# Antibody recognition of a bacterial STAS domain-containing protein

Target, a STAS domain-containing protein: MSEEFSLTHQVDDTVLIIRTNGYLNDLGAEQVDEICSEHLEKSINKIVINLEQSPLINSIGISILIGVIEAIEESEGALAFTNLTPTNRKTFEMMGLLQFAQPFDKEEEAVAKFKG

Starting Fv, numbered sequentially along each chain: VH: EVQLVESGAEVKKPGSSVKVSCKASGYTFNDYAYHWVRQAPGQGLEWMGGILALFGAIYYAQKFQGRVTITADESTSTAYMELSSLRSEDTAVYYCARSDWSNLARLDVWGQGTTVTVSS VL: QSALTQPASVSGSLGQSVTISCTGTSSDVVAYMYISWYQQHPGKAPNLMIYEDTRASGVSNRFSGSKSGNTASLTISGLQAEDEADYYCSSEISVIVNVFGGGTKLTVL

Predicted starting complex, target first:
């Protein structure tokens, strides 16, 4: 990824879907955190983060995502990560992110689970 | 005192292996990751690999994949690096360094370095 | 090959300021990464000086770090003889995986 980080988001029914593009360092993860916080304030607390276009992440990015997990857990919500690379899935599992957040291979699987 | 103390200098023959230890003191061992960085004479710093002690997650630089083995032993607060199939270009000072597991770019404490000389 | 490029040497006079650059070898390295700076005196281990724009504990405020585009810079003001050393930039390119620049020798004239 040689482009600047970006994300898109939408609310589908009561599920927030975030799709990131680019390196999920502090700058990228802070944008994810901001969008999550805004929606938690609106009581939208079922969140899907699609990382298909973000195969690179560093430790600061992970540290921020752990904070996002804690905020969602405090709101009694749910978080899913989708399209994790095998390396990132192993890293997330080993660093404890997957104790609370659910991994799915594809976005539509996570959205279907959270709707119902 | 927060410190990392490495094992002593070694002289090795080509084709052999070396195992360097890095003993941590003054803090909780598992709160940190441990990195191995080497420096050949007159050359720059080269990251070799590291371990997230709490998680037991181990990562190697591609250049060293297959020759380097990194481990940690919480019970002795010691990290280890073993480099096999030694060649003359492996002559270097080998440093261990730590970073907080939540910020792995910040290597805030370094060992004194272990000189490994590979010669016939 | 390192993803971070530094000049091989820089020099400055006592009391002056000097800037050491660290440039990514690809457009997606420095602009999106945290940069650390290390000082190394001959025969000694490296010492963390700066993480991004934050000085490590005990580091003089004569040292500052900045980043613009794909280039990070270490600036040393009020040069002193003890500042003569090698300086390395580094970054975490993926979880725990770090890369160092080639190093810059600072000579104080």
């Amino acid at each position: 990824m040689s482009e600047e980080f970006s994300l898109t988001h939408q609310v589908d029914d009561t599920v927030l879907i975030i799709r990131t593009n680019g390196y999920l360092n502090d700058l990228g993860a802070e944008q994810v955190d901001e969008i999550c916080s805004e929606h938690l304030e609106k009581s939208i607390n079922k969140i899907v983060i699609n990382l298909e276009q973000s195969p690179l992440i560093n430790s600061i990015g992970i540290s921020i995502l752990i904070g996002v997990i804690e905020a969602i857990e405090e709101s009694e919500g749910a978080l899913a990560f989708t399209n994790l690379t095998p390396t990132n899935r192993k890293t997330f599992e080993m660093m404890g992110l997957l104790q609370f957040a659910q991994p799915f291979d594809k976005e539509e699987e996570a959205v279907a689970k959270f709707k119902g | 005192e927060v410190q990392l103390v490495e094992s002593g200098a070694e002289v090795k023959k080509p084709g052999s292996s070396v195992k360097v230890s890095c003993k941590a003191s003054g803090y909780t061992f598992n709160d940190y990751a441990y990195h191995w960085v080497r420096q050949a004479p007159g050359q720059g710093l080269e990251w070799m690999g590291g371990i997230l002690a709490l998680f037991g997650a181990i990562y190697y630089a591609q250049k060293f994949q297959g020759r380097v083995t990194i481990t940690a032993d919480e019970s002795t607060s010691t990290a280890y690096m073993e480099l096999s199939s030694l060649r003359s270009e492996d002559t270097a000072v080998y440093y261990c360094a730590r970073s907080d597991w939540s910020n792995l770019a910040r290597l805030d404490v370094w060992g004194q370095g272990t000189t490994v000389t590979v010669s016939s | 090959q390192s993803a971070l490029t530094q000049p091989a040497s820089v020099s400055g006079s006592l009391g002056q300021s000097v800037t050491i650059s660290c440039t990514g070898t690809s457009s997606d390295v420095v602009a999106y990464m945290y940069i650390s700076w290390y000082q190394q005196h001959p025969g000694k281990a490296p010492n963390l000086m700066i993480y991004e724009d934050t000085r490590a504990s005990g580091v003089s405020n004569r040292f500052s770090g900045s980043k613009s585009g794909n280039t990070a810079s270490l600036t040393i003001s009020g040069l002193q003889a003890e500042d003569e050393a090698d300086y390395y930039c580094s970054s975490e390119i993926s979880v725990i995986v770090n890369v160092f620049g080639g190093g810059t020798k600072l000579t104080v004239l």

All structures and effects on binding described here were computed, not measured.

## CDR-L1 and its neighbouring loops

Round 1 paired VH W101Y with VL Y34D. In the starting design, the initial reference, the tryptophan lay against target I66 and M95, while the tyrosine contacted target D26 and I60, hydrogen-bonding to D26. The predicted interface was less stable. No reliable pose emerged, and neither substitution could be blamed alone.

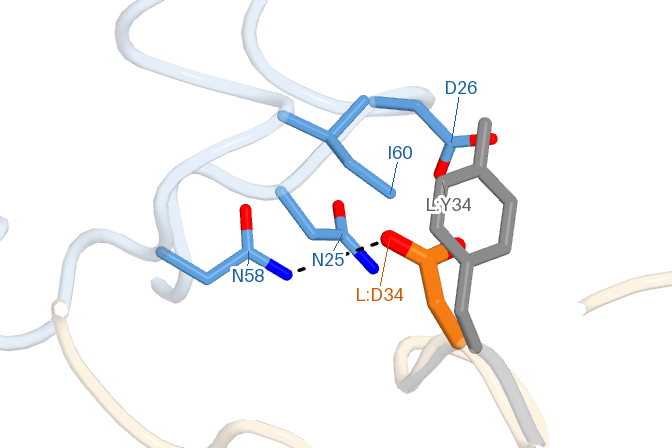
VL Y34D near target N25, D26, N58 and I60, with the old side chain gray, the new one orange and target residues blue. Each close-up shows one of several predicted models, with close polar atoms joined by dashes; the discussion ignores those that don't recur across predictions.

Round 2 combined VH W101I and VL Y34V with VH L104S, replacing a leucine that touched target S59 and hydrogen-bonded to it through its backbone. Following these substitutions, the Fv was predicted to bind more weakly. Its placement was uncertain, but shrinking all three side chains may have sacrificed buried surface.

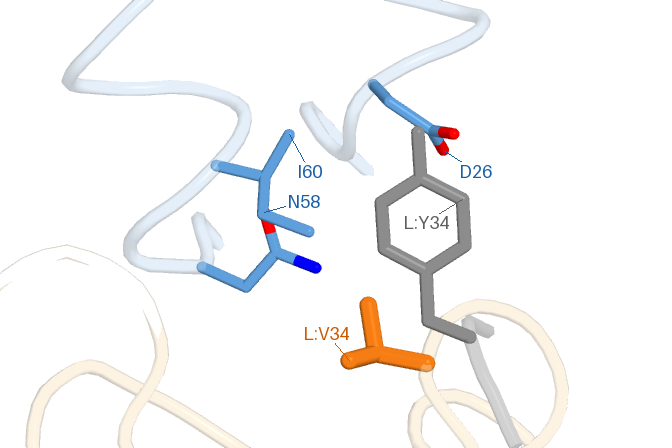
VL Y34V near target D26, N58 and I60.

Round 3 replaced the same tyrosine alone, with VL Y34P. This change enhanced predicted affinity, and the variant became the reference. Proline only grazed target Y23 and N58, and contacts elsewhere disappeared, including the hydrogen bond from VH Y59 to target T91. The contacts did not explain the gain, though proline may have favorably constrained the loop.

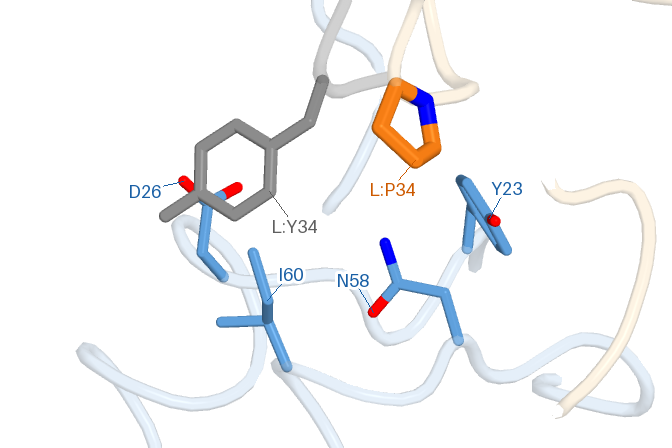
VL Y34P near target Y23, D26, N58 and I60.

Round 4 tested VL M33I, where methionine rested on target Y23. The variant was expected to hold the target less well than the reference and was dropped. No dependable pose was obtained; the branched side chain may have fitted poorly in this background.

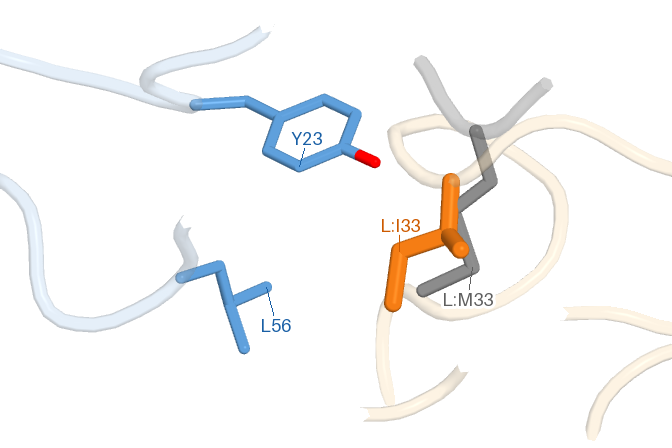
VL M33I beside target Y23 and L56.

Round 5 joined VH A57I to VL E92I. The alanine touched target M94, and the glutamate hydrogen-bonded to the backbone and side chain of target S59. Predicted binding became far worse. The pose was unresolved, but isoleucine could not supply glutamate's hydrogen bonds, and crowding at VH 57 was also possible.

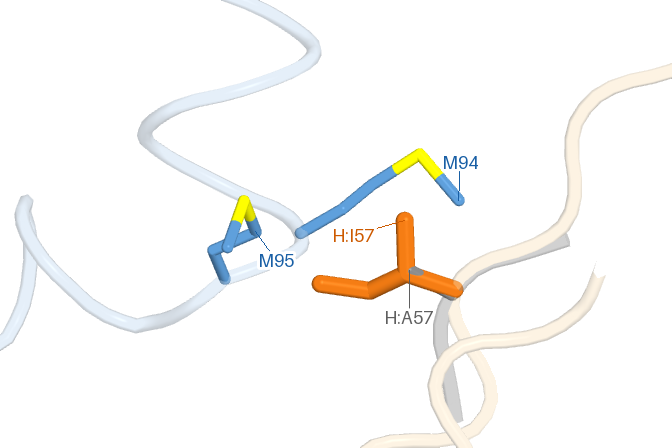
VH A57I laid onto the earlier design's pose, beside target M94 and M95.

Round 6 introduced VL Y32Q. The tyrosine covered target E3, E4 and Y23 and hydrogen-bonded to S2. The modelled interface was about as stable as before, so the reference stayed. Glutamine kept the Y23 contact and a backbone hydrogen bond to target N25, and bonded to the E3 backbone, perhaps offsetting the lost ring.

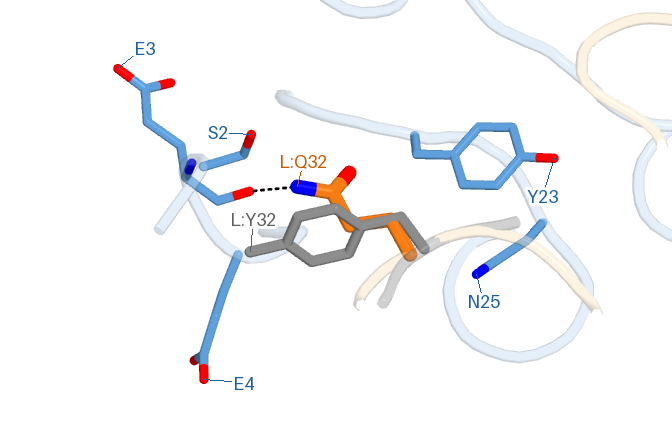
VL Y32Q among target S2, E3, E4, Y23 and N25.

## CDR-H2, CDR-H3 and CDR-L3 at the target helices

Round 7 combined VH F55Y, VL S94R and VL I96F. The phenylalanine met target M95, the serine brushed target I57, and the isoleucine had no consistent partner. Together the substitutions raised predicted affinity and were carried forward. Tyrosine kept the M95 contact, arginine skimmed target Y23 and L56 to N58, and VL F96 remained unengaged. Nearby, VL V95 regained a backbone hydrogen bond with target I57 and reached I62, suggesting a better-seated CDR-L3, although no single substitution could be credited.

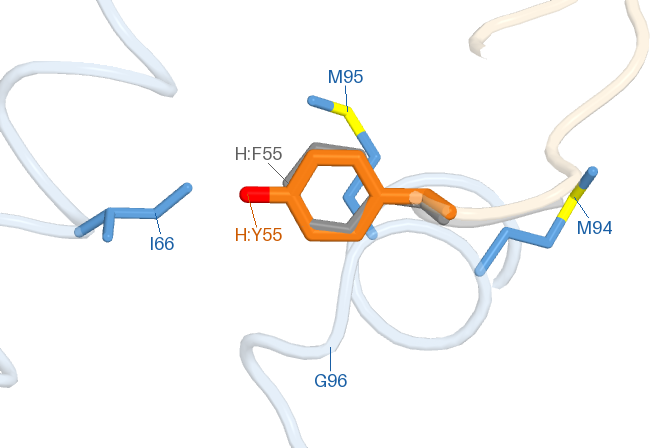
VH F55Y near target I66, M94, M95 and G96.

Round 8 made VH N103M, where asparagine leaned on target I60. The Fv bearing it was predicted to bind less well than the reference. Methionine still touched I60, and neighbouring CDR-H3 residues gained contacts, leaving the decline unexplained.

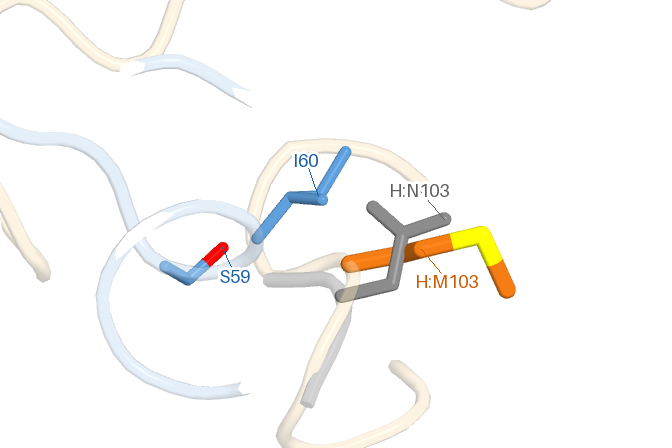
VH N103M beside target S59 and I60.

Round 9 tried VH L52I, at a leucine in contact with target M95. Computed binding improved, making this the reference. Isoleucine retained that contact, while VH W101 returned to M95 and VH Y59 met target M94. Moving the branch point plausibly let the hydrophobic cluster fit more closely around the methionines.

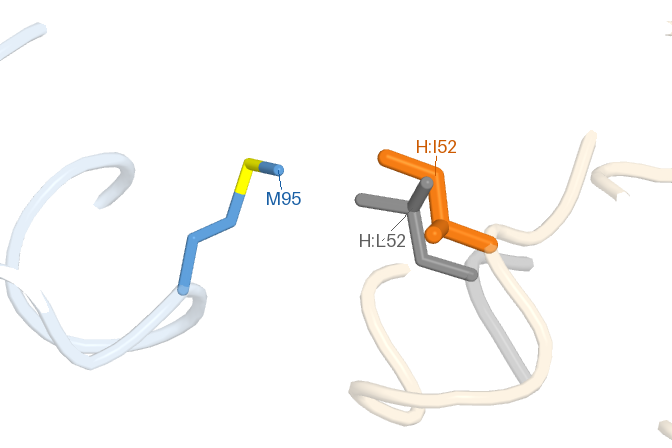
VH L52I beside target M95.

Round 10 coupled the reversion VH Y55F with VL M33I, at residues touching target M95 and Y23, respectively. The predicted interface was more stable, and both were kept. Those contacts persisted, VL F96 engaged target T91 and M94, and VL V95 reached target S59, although VH Y59 left M94. Given round 4, either the altered background accommodated VL I33 or the reversion outweighed its cost.

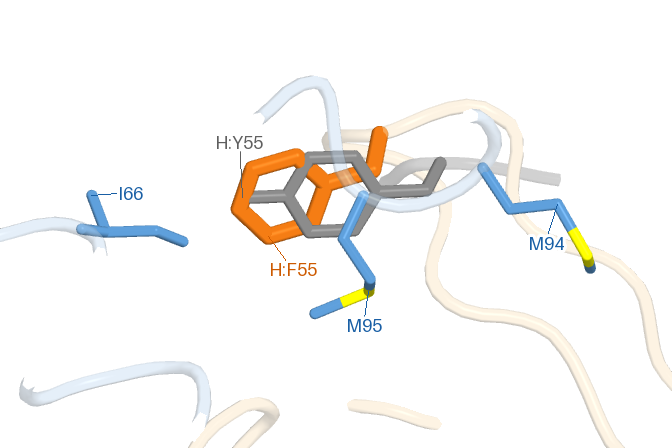
VH Y55F near target I66, M94 and M95.

## The methionine patch, the N-terminus and target S59

Round 11 combined VH F55L, VH I58M and VL Y32V. The VH residues had contacted target M95 and grazed M94, respectively, while the tyrosine spanned target S2 to E4 and Y23. Following these changes, predicted binding was much weaker. The VH positions kept their partners, but valine lost the N-terminal contacts, including a hydrogen bond to the E4 backbone, and VL F96 left target T91 and M94. Losing either aromatic ring could have contributed.

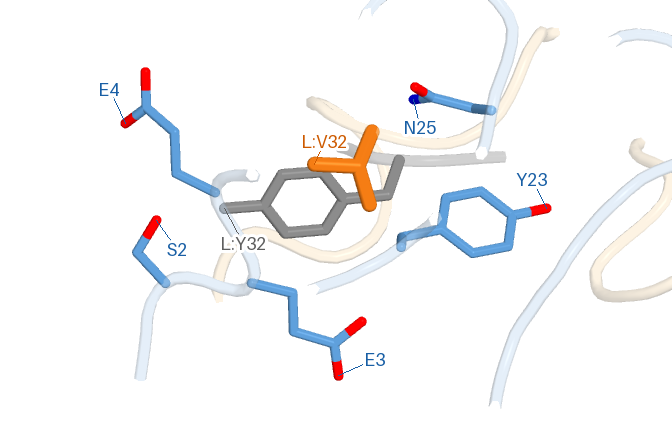
VL Y32V among target S2, E3, E4, Y23 and N25.

Round 12 isolated VH A57E, at the alanine facing target M94. The change sharply reduced predicted affinity. Glutamate still touched M94, but VH W101 lost target S63, and VH S102 lost its backbone hydrogen bond with target I60. A larger, charged group against a nonpolar patch probably shifted the interface.

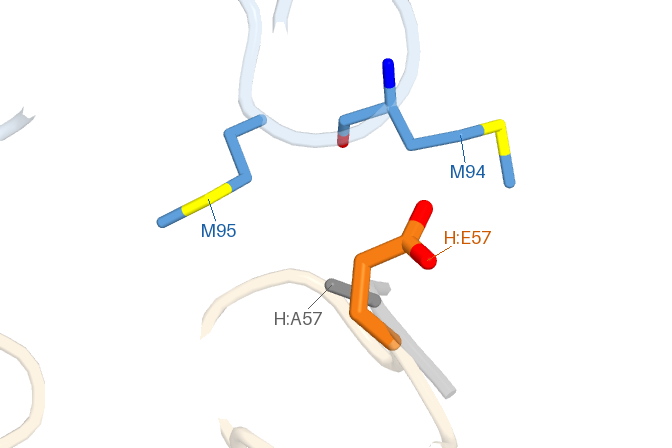
VH A57E beside target M94 and M95.

Round 13 paired VH L104D with VL R94F, replacing residues that lay against target S59 and L56, respectively. This Fv was expected to hold the target far less well than the reference. No trustworthy pose was available, but burying aspartate in place of leucine was one plausible cost.

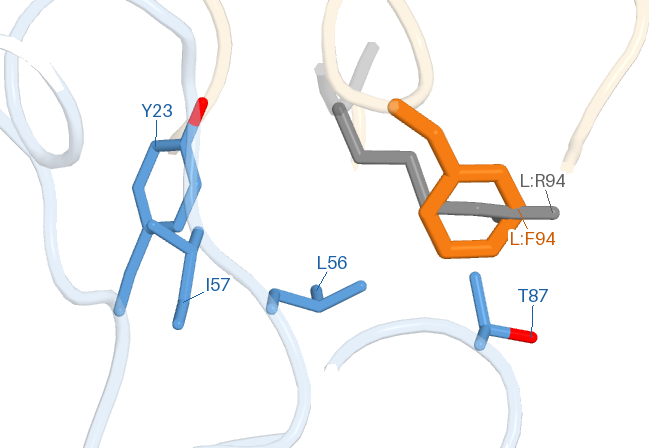
VL R94F near target Y23, L56, I57 and T87.

Round 14 retried VH F55L, beside target M95, with VH S102E, at the serine whose backbone bonded to target I60. Modelled binding got much worse. Leucine kept M95 and glutamate hydrogen-bonded to target S63, but the I60 bond vanished. VL F96 again left target T91 and M94, hinting that VH F55 had supported it.

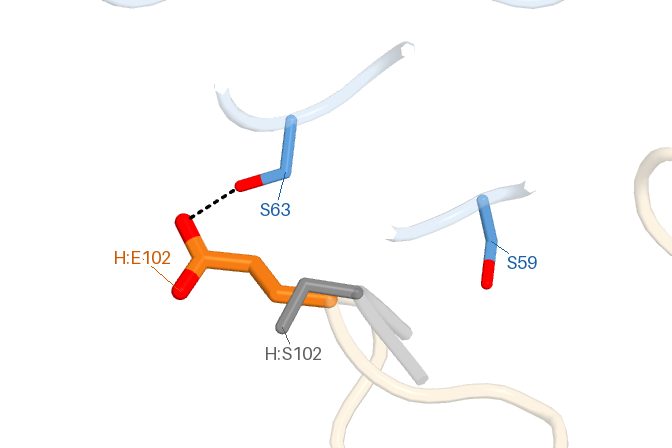
VH S102E beside target S59 and S63.

Round 15 tested VH L104M alone, at the leucine on target S59. The computed interface was far less stable. Methionine preserved the S59 contacts, but despite gains elsewhere, VH A57, VL I93 and VL R94 lost their interactions with target M94, Y23 and L56, respectively. Leucine's shape may have helped position both chains.

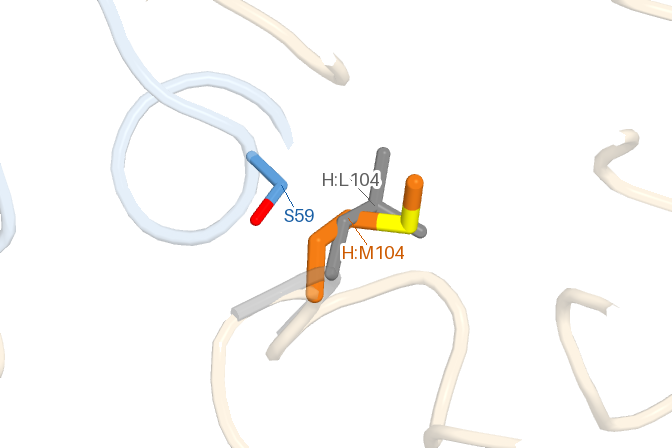
VH L104M beside target S59.

Round 16 combined VH A57M, facing target M94, with VL Y32R, at the tyrosine covering the target's N-terminus. The Fv was then predicted to bind much more weakly. Methionine reached target M95 as VH I52 lost it, suggesting competition for space, while arginine kept target Y23 and N25 but released S2 to E4.

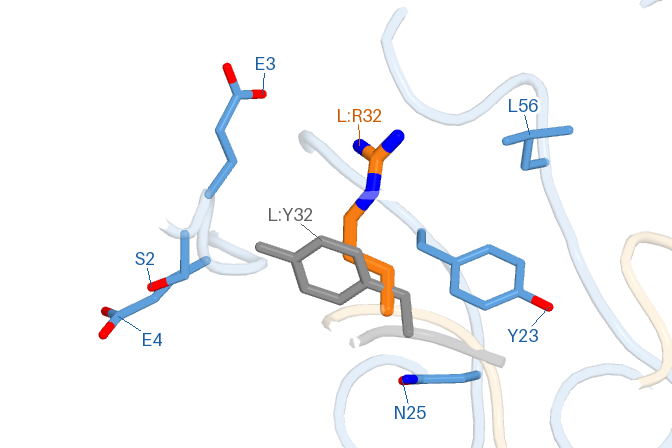
VL Y32R among target S2, E3, E4, Y23, N25 and L56.

## The interface as a whole

The round 10 design ranked highest, with predicted binding far better than at the start. It carried VH L52I and VL M33I, Y34P, S94R and I96F.

Its sequence: VH: EVQLVESGAEVKKPGSSVKVSCKASGYTFNDYAYHWVRQAPGQGLEWMGGIIALFGAIYYAQKFQGRVTITADESTSTAYMELSSLRSEDTAVYYCARSDWSNLARLDVWGQGTTVTVSS VL: QSALTQPASVSGSLGQSVTISCTGTSSDVVAYIPISWYQQHPGKAPNLMIYEDTRASGVSNRFSGSKSGNTASLTISGLQAEDEADYYCSSEIRVFVNVFGGGTKLTVL

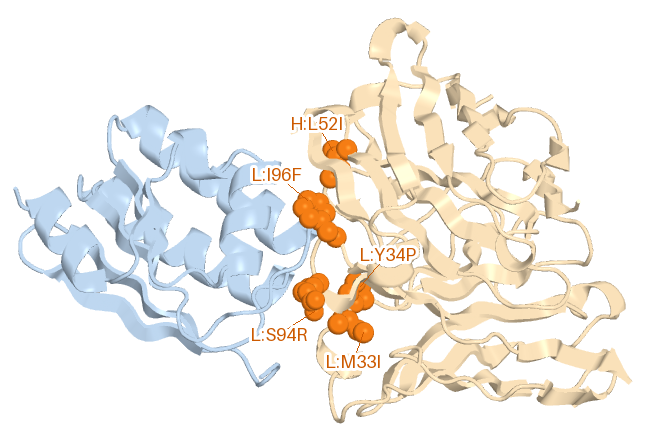
The final complex, with the target pale blue, the binder pale orange and side chains differing from the start as orange spheres.

Around target M94 and M95, the predictions favored closely fitted hydrophobic residues: VH I52, F55 and W101, joined by VL F96. VH 57 was best left as alanine, since every variant that enlarged it fared far worse.

Along target I57 to I60, they favored hydrogen bonds from the VL E92 side chain and the backbones of VL V95, VH S102 and VH L104. Methionine was a poor replacement for VH N103 or L104, even with local contacts preserved.

Near target Y23 and the N-terminus, they favored proline over tyrosine at VL 34 and a neutral hydrogen-bonding residue, tyrosine or glutamine, at VL 32. Every variant with a new acidic side chain ranked lower, although only VH A57E showed this in isolation.